Interviewer: A phenylalanine on one helix of the target, an AMP-binding protein from Paenibacillus, sits ringed by side chains from a nanobody binder.

The target sequence is: MMLCETDLFYEGEKSQLLEVFNTTEASYSQETTIYQLFEEQVERTPDHIAVISGTEQVTYRELNARANRLARKLRKLGVTADNRVGLLAERSVEMIAGILGILKAGGAYVPIDPSYPQERITYMLDDSGSQWLVGNGHLLEKTAFAGQKLELREATV

The starting nanobody is: EVQLVESGGGLVQPGGSLRLSCAASGRTSSLDIAGWFRQAPGQEREFVALILLLINITDYSDSAKGRFTISRDNAKNTVYLQMNSLKPEDTGVYFCAAKSLARGGKTYWGQGTQVTVSS

This is the structural model for those sequences.
């Protein structure tokens, strides 16, 4: 961490960071702040390792590319602001790319814990109004969902 | 369902160091972002540092830059704030916070730990 890297945010942006922690609902400001921080980090250190998962290591450049590919596919499927996208994934590089891709598409992600019973997963998706479900193939196969499914590995390849 | 417990506060002389810990327990797998905030008597709570837990991106207030470092230990579900070159102006109650970035995500706050910088 370098002092010049932390100078990218002027005082107004620091005030927004406090609001991120104080709100119980996602807001435009909160979502913009998160992916903005990510994209700025990609520009500063594209070749640094962003995520280590098991033996897989992914740079900021690679993670950003995966997230952008997912974002483009989601936008083609009609995802826009205020749309909710379910995320059903095991903790992984792909899951993180999924979160970032949904945010980059303008949507709000709805995280679903894969350890929940299938009935609870289905209820959460219905209750959230999600029209798209992104996740790992093996988890998607066993989940009843009327909307569109999108496998993370295929969408971020 | 998530509990955050801060520790590591205390009385320290100007120029000294402290390391704060924020231990998380419960359903921590849904947490995406954590941070440290502080509050002096009669003042509003102010931002100190944050960390995006999944991708290890950090940010700091102007007063913390260069002196404080936020970090995490995934194995212990713990976030740290290393505070060096402490000044009397850093005196206050330091709170840990964490939340999910999903809509409807609840913010969890710790009870706070007192940091006092004085001779």
């Amino acid at each position: 961490m370098m002092l010049c890297e932390t100078d990218l945010f002027y005082e107004g942006e620091k005030s927004q960071l406090l609001e991120v922690f104080n709100t119980t609902e996602a807001s435009y400001s909160q979502e913009t702040t998160i992916y903005q921080l990510f994209e700025e980090q990609v520009e500063r250190t594209p070749d640094h390792i962003a995520v280590i998962s098991g033996t897989e290591q992914v740079t900021y450049r690679e993670l950003n590319a995966r997230a952008n590919r997912l974002a483009r596919k989601l936008r083609k499927l009609g995802v826009t602001a205020d749309n909710r996208v379910g995320l059903l994934a095991e903790r992984s590089v792909e899951m993180i790319a999924g979160i970032l891709g949904i945010l980059k598409a303008g949507g709000a992600y709805v995280p679903i814990d894969p350890s929940y019973p299938q009935e609870r997963i289905t209820y959460m998706l219905d209750d959230s109004g999600s029209q798209w479900l992104v996740g790992n193939g093996h988890l998607l196969e066993k989940t009843a969902f009327a909307g569109q499914k999108l496998e993370l590995r295929e969408a971020t390849v | 369902e998530v509990q955050l417990v801060e520790s590591g506060g205390g009385l320290v002389q100007p120029g000294g160091s402290l390391r704060l810990s924020c231990a998380a327990s419960g359903r921590t797998s849904s947490l995406d972002i954590a941070g440290w905030f502080r509050q002096a008597p009669g003042q509003e709570r102010e931002f100190v540092a944050l960390i995006l837990l999944l991708i290890n991106i950090t940010d700091y207030s102007d007063s913390a830059k260069g002196r404080f470092t936020i970090s995490r230990d995934n194995a212990k579900n713990t976030v740290y704030l290393q505070m060096n070159s402490l000044k009397p102006e850093d005196t206050g109650v330091y709170f840990c916070a964490a939340k999910s970035l999903a809509r409807g995500g609840k913010t969890y706050w710790g009870q706070g730990t007192q940091v006092t910088v004085s001779s």

How do they meet?

Designer: That residue is target Phe21, and binder Ile33, Phe37, Ala97, Thr107 and Trp109 surround it. CDR2 lies against target Leu37, Phe38 and Ile96, while CDR3 reaches target Tyr109. Numbering runs sequentially along each chain, with no antibody scheme. Every structure and outcome here comes from computation rather than experiment. Each design is compared with the baseline, the best one so far.

Interviewer: Quick check on R103V: predicted gain, loss, or wash?

Designer: A large gain, and it becomes the baseline. In CDR3, Arg103 forms a salt bridge with target Asp82 but also sits near the positive charge of target Arg84. Valine rests against target Arg84, Ala108 and Val110, and its backbone hydrogen-bonds to that of target Tyr109. Less repulsion and a closer fit probably outweigh the lost salt bridge.

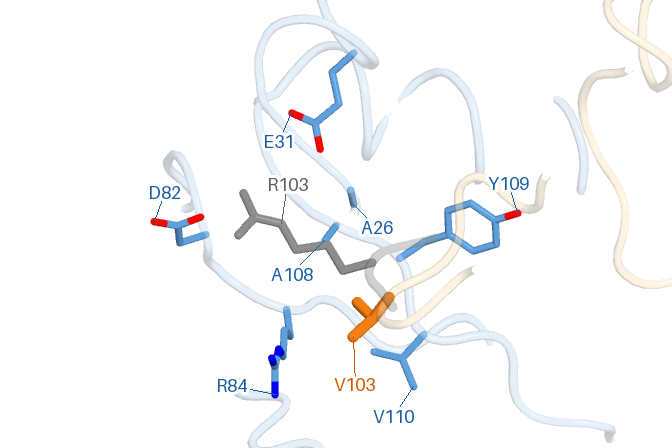
R103V, with the old side chain in gray, the new one in orange, and target residues including Asp82, Arg84 and Tyr109 in blue. Dashes in these pictures mark polar contacts in a single prediction; the discussion ignores those that don't recur across predictions.

Interviewer: Is L52V tolerated without loss of predicted affinity?

Designer: Yes, it comes out about the same, so the baseline keeps leucine. Leu52 in CDR2 touches target Ile34, while the shorter valine makes no lasting contact. That particular contact appears dispensable.

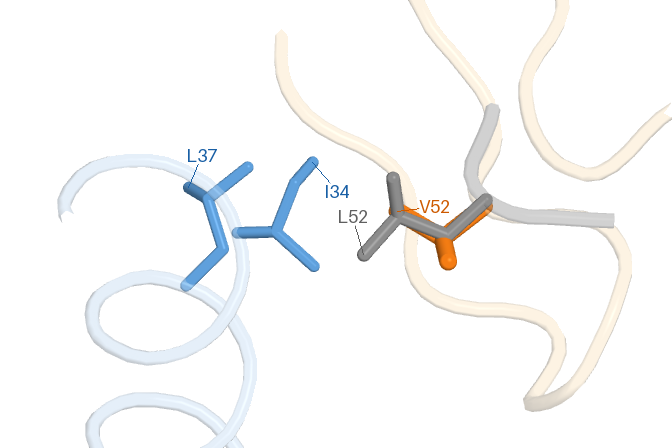
L52V beside target Ile34 and Leu37.

Interviewer: After T107L, does modelled binding go down?

Designer: No, it stays about level, and Thr107 remains. This CDR3 threonine touches target Phe21 and hydrogen-bonds to the backbone of target Thr23. Leucine holds neither contact, and the binder shifts, taking its Phe47 off target Lys14 and Leu17. The contacts don't explain why those losses cost so little.

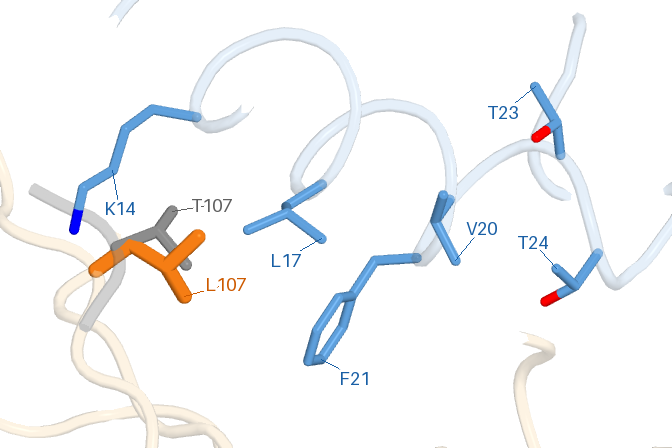
T107L with target Lys14, Leu17, Phe21 and Thr23.

Interviewer: Does L52N sacrifice predicted binding strength?

Designer: Yes, a great deal, and the swap is dropped. With asparagine replacing the leucine next to target Ile34, the binder cannot be placed reliably, so there are no new contacts to read. Since valine gives up the Ile34 contact harmlessly, the likelier problem is a polar amide in greasy surroundings.

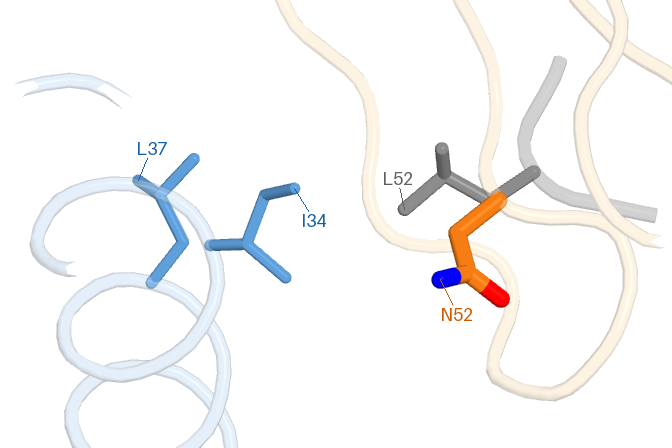
L52N with target Ile34 and Leu37.

Interviewer: Should we expect I55V/I57L/K99D to bind worse than the baseline?

Designer: Yes, worse, so none of these carries forward. In CDR2, Val55 meets target Ile96 instead of Phe38 and Leu100, and Leu57 trades target Tyr60 for Leu37. In CDR3, Lys99 contacts target Val20 and Gln30, whereas aspartate hydrogen-bonds to target Ser15 and the nearby backbone. The whole binder sits differently. The charge reversal may be responsible, but no swap is isolated.

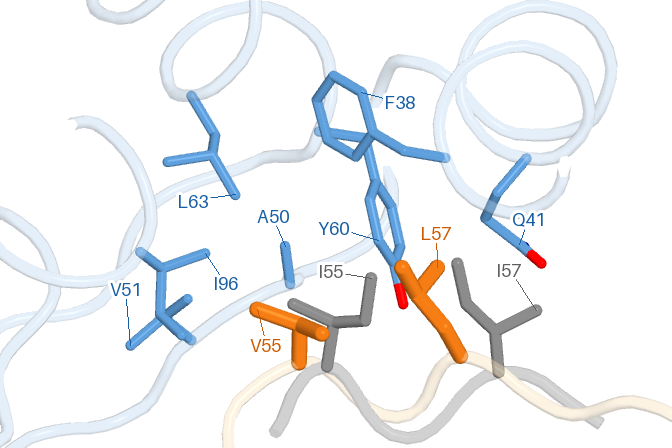
I55V and I57L among target Phe38, Gln41, Tyr60 and Ile96.

Interviewer: If the baseline acquires D32I/I33L/L101Y, which way is binding predicted to move?

Designer: Downward, so the baseline stands. In CDR1, isoleucine cannot make Asp32's hydrogen bond to target Tyr109, although Leu33 still meets target Phe21. In CDR3, Leu101 rests against target Gln30 and Ile34, while tyrosine only grazes Gln30 and Tyr109. Binder Ala102 also leaves target Tyr109 and Pro111, suggesting that the swaps together loosen this patch.

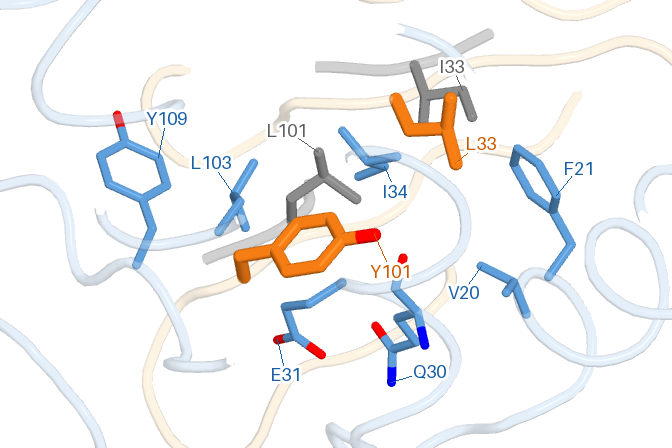
L101Y and I33L with target Phe21, Gln30, Ile34 and Tyr109.

Interviewer: And I33Y alone: computed gain, loss, or wash?

Designer: A large loss, and Ile33 stays. Isoleucine sits against target Phe21, but tyrosine finds no stable partner. Binder Lys99 and Thr107 also lose their hydrogen bonds to target Gln30 and Thr23. Since leucine keeps the Phe21 contact, the space probably suits an aliphatic side chain better than a bulky ring with a polar tip.

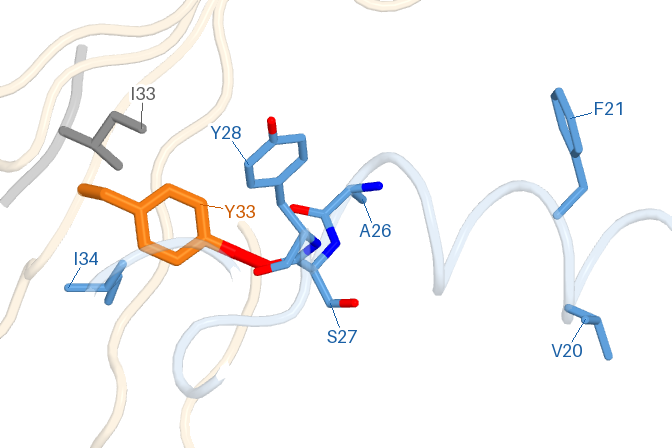
I33Y near target Val20, Phe21 and Ile34.

Interviewer: Is K106N tolerated without loss of modelled affinity?

Designer: Yes, with essentially no change, and the baseline keeps lysine. Lys106 in CDR3 only brushes target Thr24, and asparagine has no persistent contact. This position seems peripheral, with little to lose.

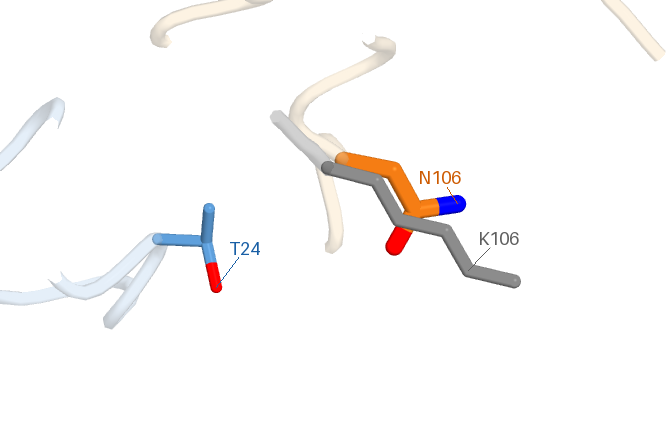
K106N beside target Thr24.

Interviewer: After I55F/A102M, does predicted binding go down?

Designer: Yes, it goes down, and neither swap is kept. Phe55 retains isoleucine's contacts and adds target Leu63 and Ile96. In CDR3, Met102 keeps target Pro111 but loses alanine's contact with Tyr109. Farther off, binder Phe47 and Tyr60 let go of target Lys14. Either swap could be at fault, but fuller packing in one pocket does not guarantee a better interface.

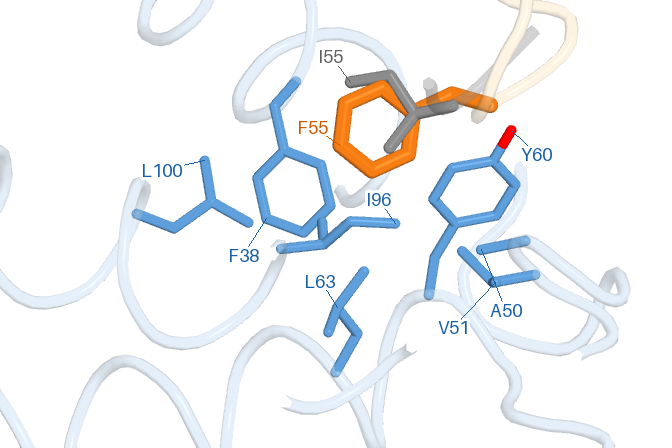
I55F among target Phe38, Leu63, Ile96 and Leu100.

Interviewer: Does D32G/N56I/T107D sacrifice computed binding strength?

Designer: Yes, heavily, so the baseline is unchanged. Gly32 loses the hydrogen bond to target Tyr109. In CDR2, Asn56 hardly reaches target Tyr60, whereas Ile56 bonds through its backbone to target Ala50 and Tyr60. Asp107 stays on target Phe21 but moves its hydrogen bond from the backbone of Thr23 to that of Asn22. The binder shifts as well. Losing Asp32 or placing a charge beside Phe21 could each be costly.

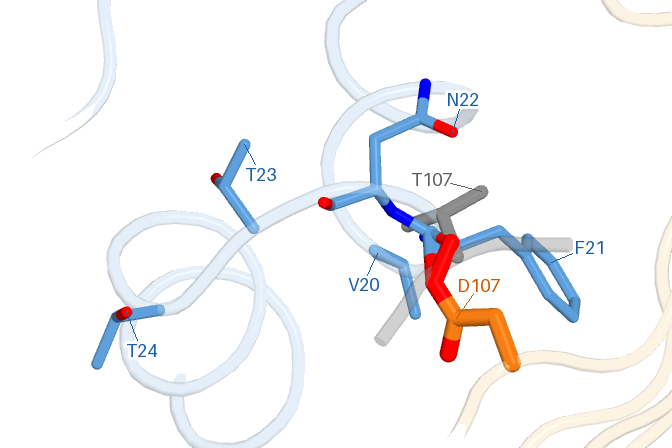
T107D with target Phe21, Asn22 and Thr23.

Interviewer: Is the D32I/T107Q design expected to bind worse than the baseline?

Designer: Yes, far worse, and it is set aside. Ile32 merely skims target Tyr109, with no hydrogen bond. Gln107 still touches target Phe21, bonding to its backbone instead of Thr23's, and contacts with target Lys14 and Leu37 drop away elsewhere. Each design lacking Asp32 fares worse, which suggests its hydrogen bond matters, though it never changes alone.

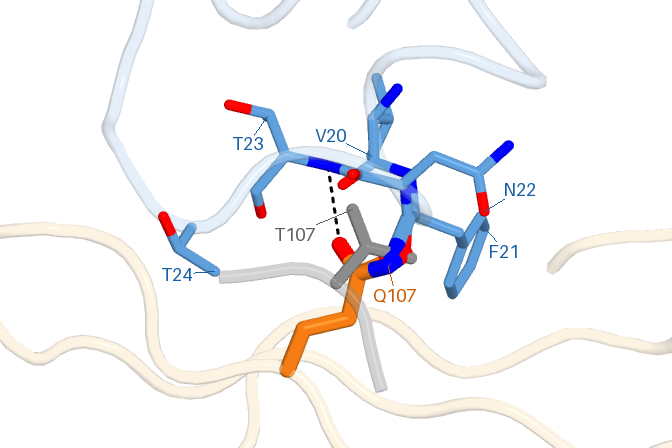
T107Q with target Val20, Phe21 and Thr23.

Interviewer: Suppose the baseline takes on L52F. Which way does modelled binding move?

Designer: Downward, so Leu52 stays. Phenylalanine touches target Ile34 as leucine does, but binder Phe47 loses target Lys14, and binder Leu50 loses target Leu17. The backbone bond to target Tyr60 also passes from binder Ile55 to Asn56. The larger ring seems to fit only by displacing its neighbours.

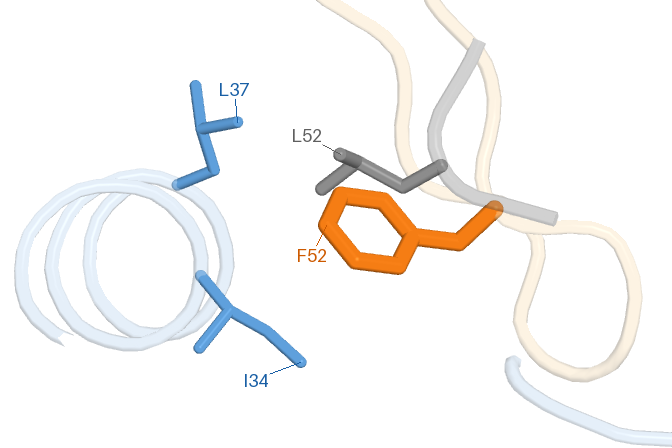
L52F beside target Ile34 and Leu37.

Interviewer: Quick check on L54F/I57M/A98G: predicted gain, loss, or wash?

Designer: A gain, and all three enter the baseline. In CDR2, Leu54 only grazes the target, while phenylalanine settles against target Ile96, Ile99 and Leu100. Flexible Met57 keeps target Phe38, Gln41 and Tyr60 and adds Leu37. In CDR3, position 98 scarcely meets target Phe21 before or after. Better coverage of the hydrophobic surface plausibly outweighs the backbone hydrogen bonds lost elsewhere, but the credit belongs to the set.

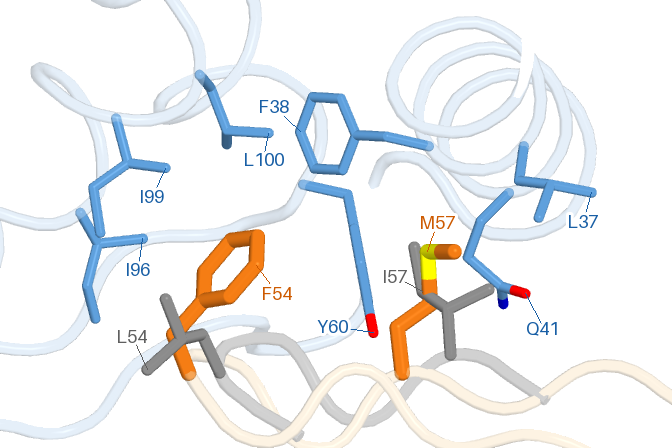
I57M and L54F with target Leu37, Phe38, Ile96, Ile99 and Leu100.

Interviewer: Is D59H/V103A tolerated without loss of predicted affinity?

Designer: Yes, and it even improves, making this the baseline. Asp59 in CDR2 has only a glancing contact with target Leu37. Histidine lies against target Leu37 and Glu13 and hydrogen-bonds to the glutamate, which an aspartate would tend to repel. Ala103 gives up target Val110 but keeps Arg84, Ala108 and the backbone bond to Tyr109. The histidine contacts offer a possible explanation, though the two swaps are not separated.

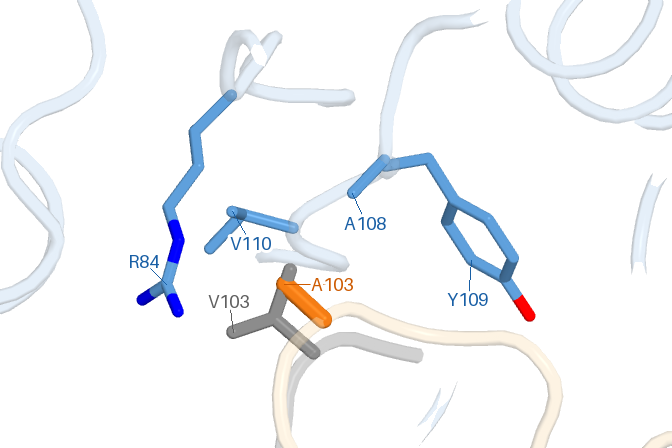
V103A with target Arg84, Ala108, Tyr109 and Val110.

Interviewer: After G98F/L101F, does computed binding go down?

Designer: Yes, it does, and both swaps are dropped. Phe98 loses even glycine's faint contact with target Phe21, and Phe101 simply meets target Ile34 as leucine does. Meanwhile binder Ile33 loses target Ile34, and binder Ala103 loses target Ala108. The rings may crowd CDR3 without reaching any new surface.

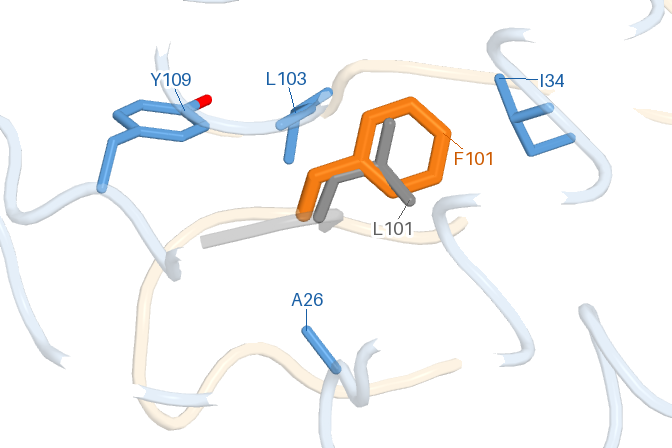
L101F with target Ala26, Ile34, Leu103 and Tyr109.

Interviewer: Which design is best overall?

Designer: The one carrying L54F/I57M/D59H/A98G/R103A. It is predicted to bind far better than the starting nanobody, and its interface is modelled with confidence.

Its sequence is: EVQLVESGGGLVQPGGSLRLSCAASGRTSSLDIAGWFRQAPGQEREFVALILLFINMTHYSDSAKGRFTISRDNAKNTVYLQMNSLKPEDTGVYFCAGKSLAAGGKTYWGQGTQVTVSS

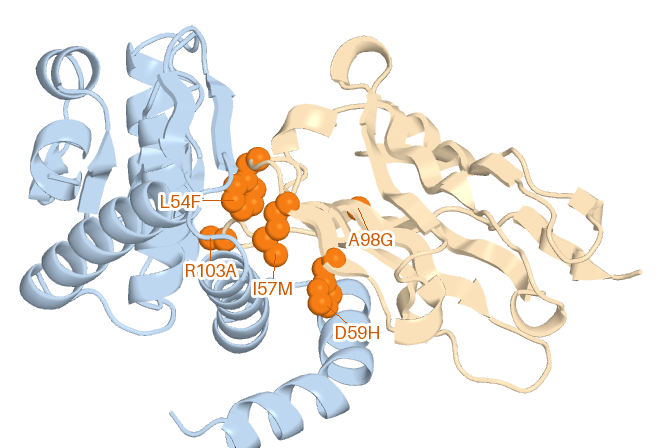
The final complex, with the target in pale blue, the binder in pale orange, and side chains that differ from the start as orange spheres.

Interviewer: So what does this target want from a binder?

Designer: The predictions favor covering three patches. Around target Phe21, they favor an aliphatic Ile33 on the binder, supported by Phe37, Ala97 and Trp109, with Lys99 supplying hydrogen bonds at the edge.

On the hydrophobic surface formed by target Ile34, Leu37, Phe38, Ile96 and Leu100, they favor nonpolar CDR2 side chains: leucine or valine at 52, and the combination of Phe54, Ile55 and Met57. Binder His59 links that patch to target Glu13.

Near target Tyr109 and Arg84, they favor a small, uncharged binder residue at 103 that allows backbone pairing, alongside Leu101, Ala102 and a hydrogen-bonding Asp32.

They argue most directly against arginine at binder position 103, tyrosine at 33, and asparagine or phenylalanine at 52. Replacing Asp32, reversing the charge at 99 and putting aromatic rings at 101 also look unfavorable, though that evidence comes only from combined swaps.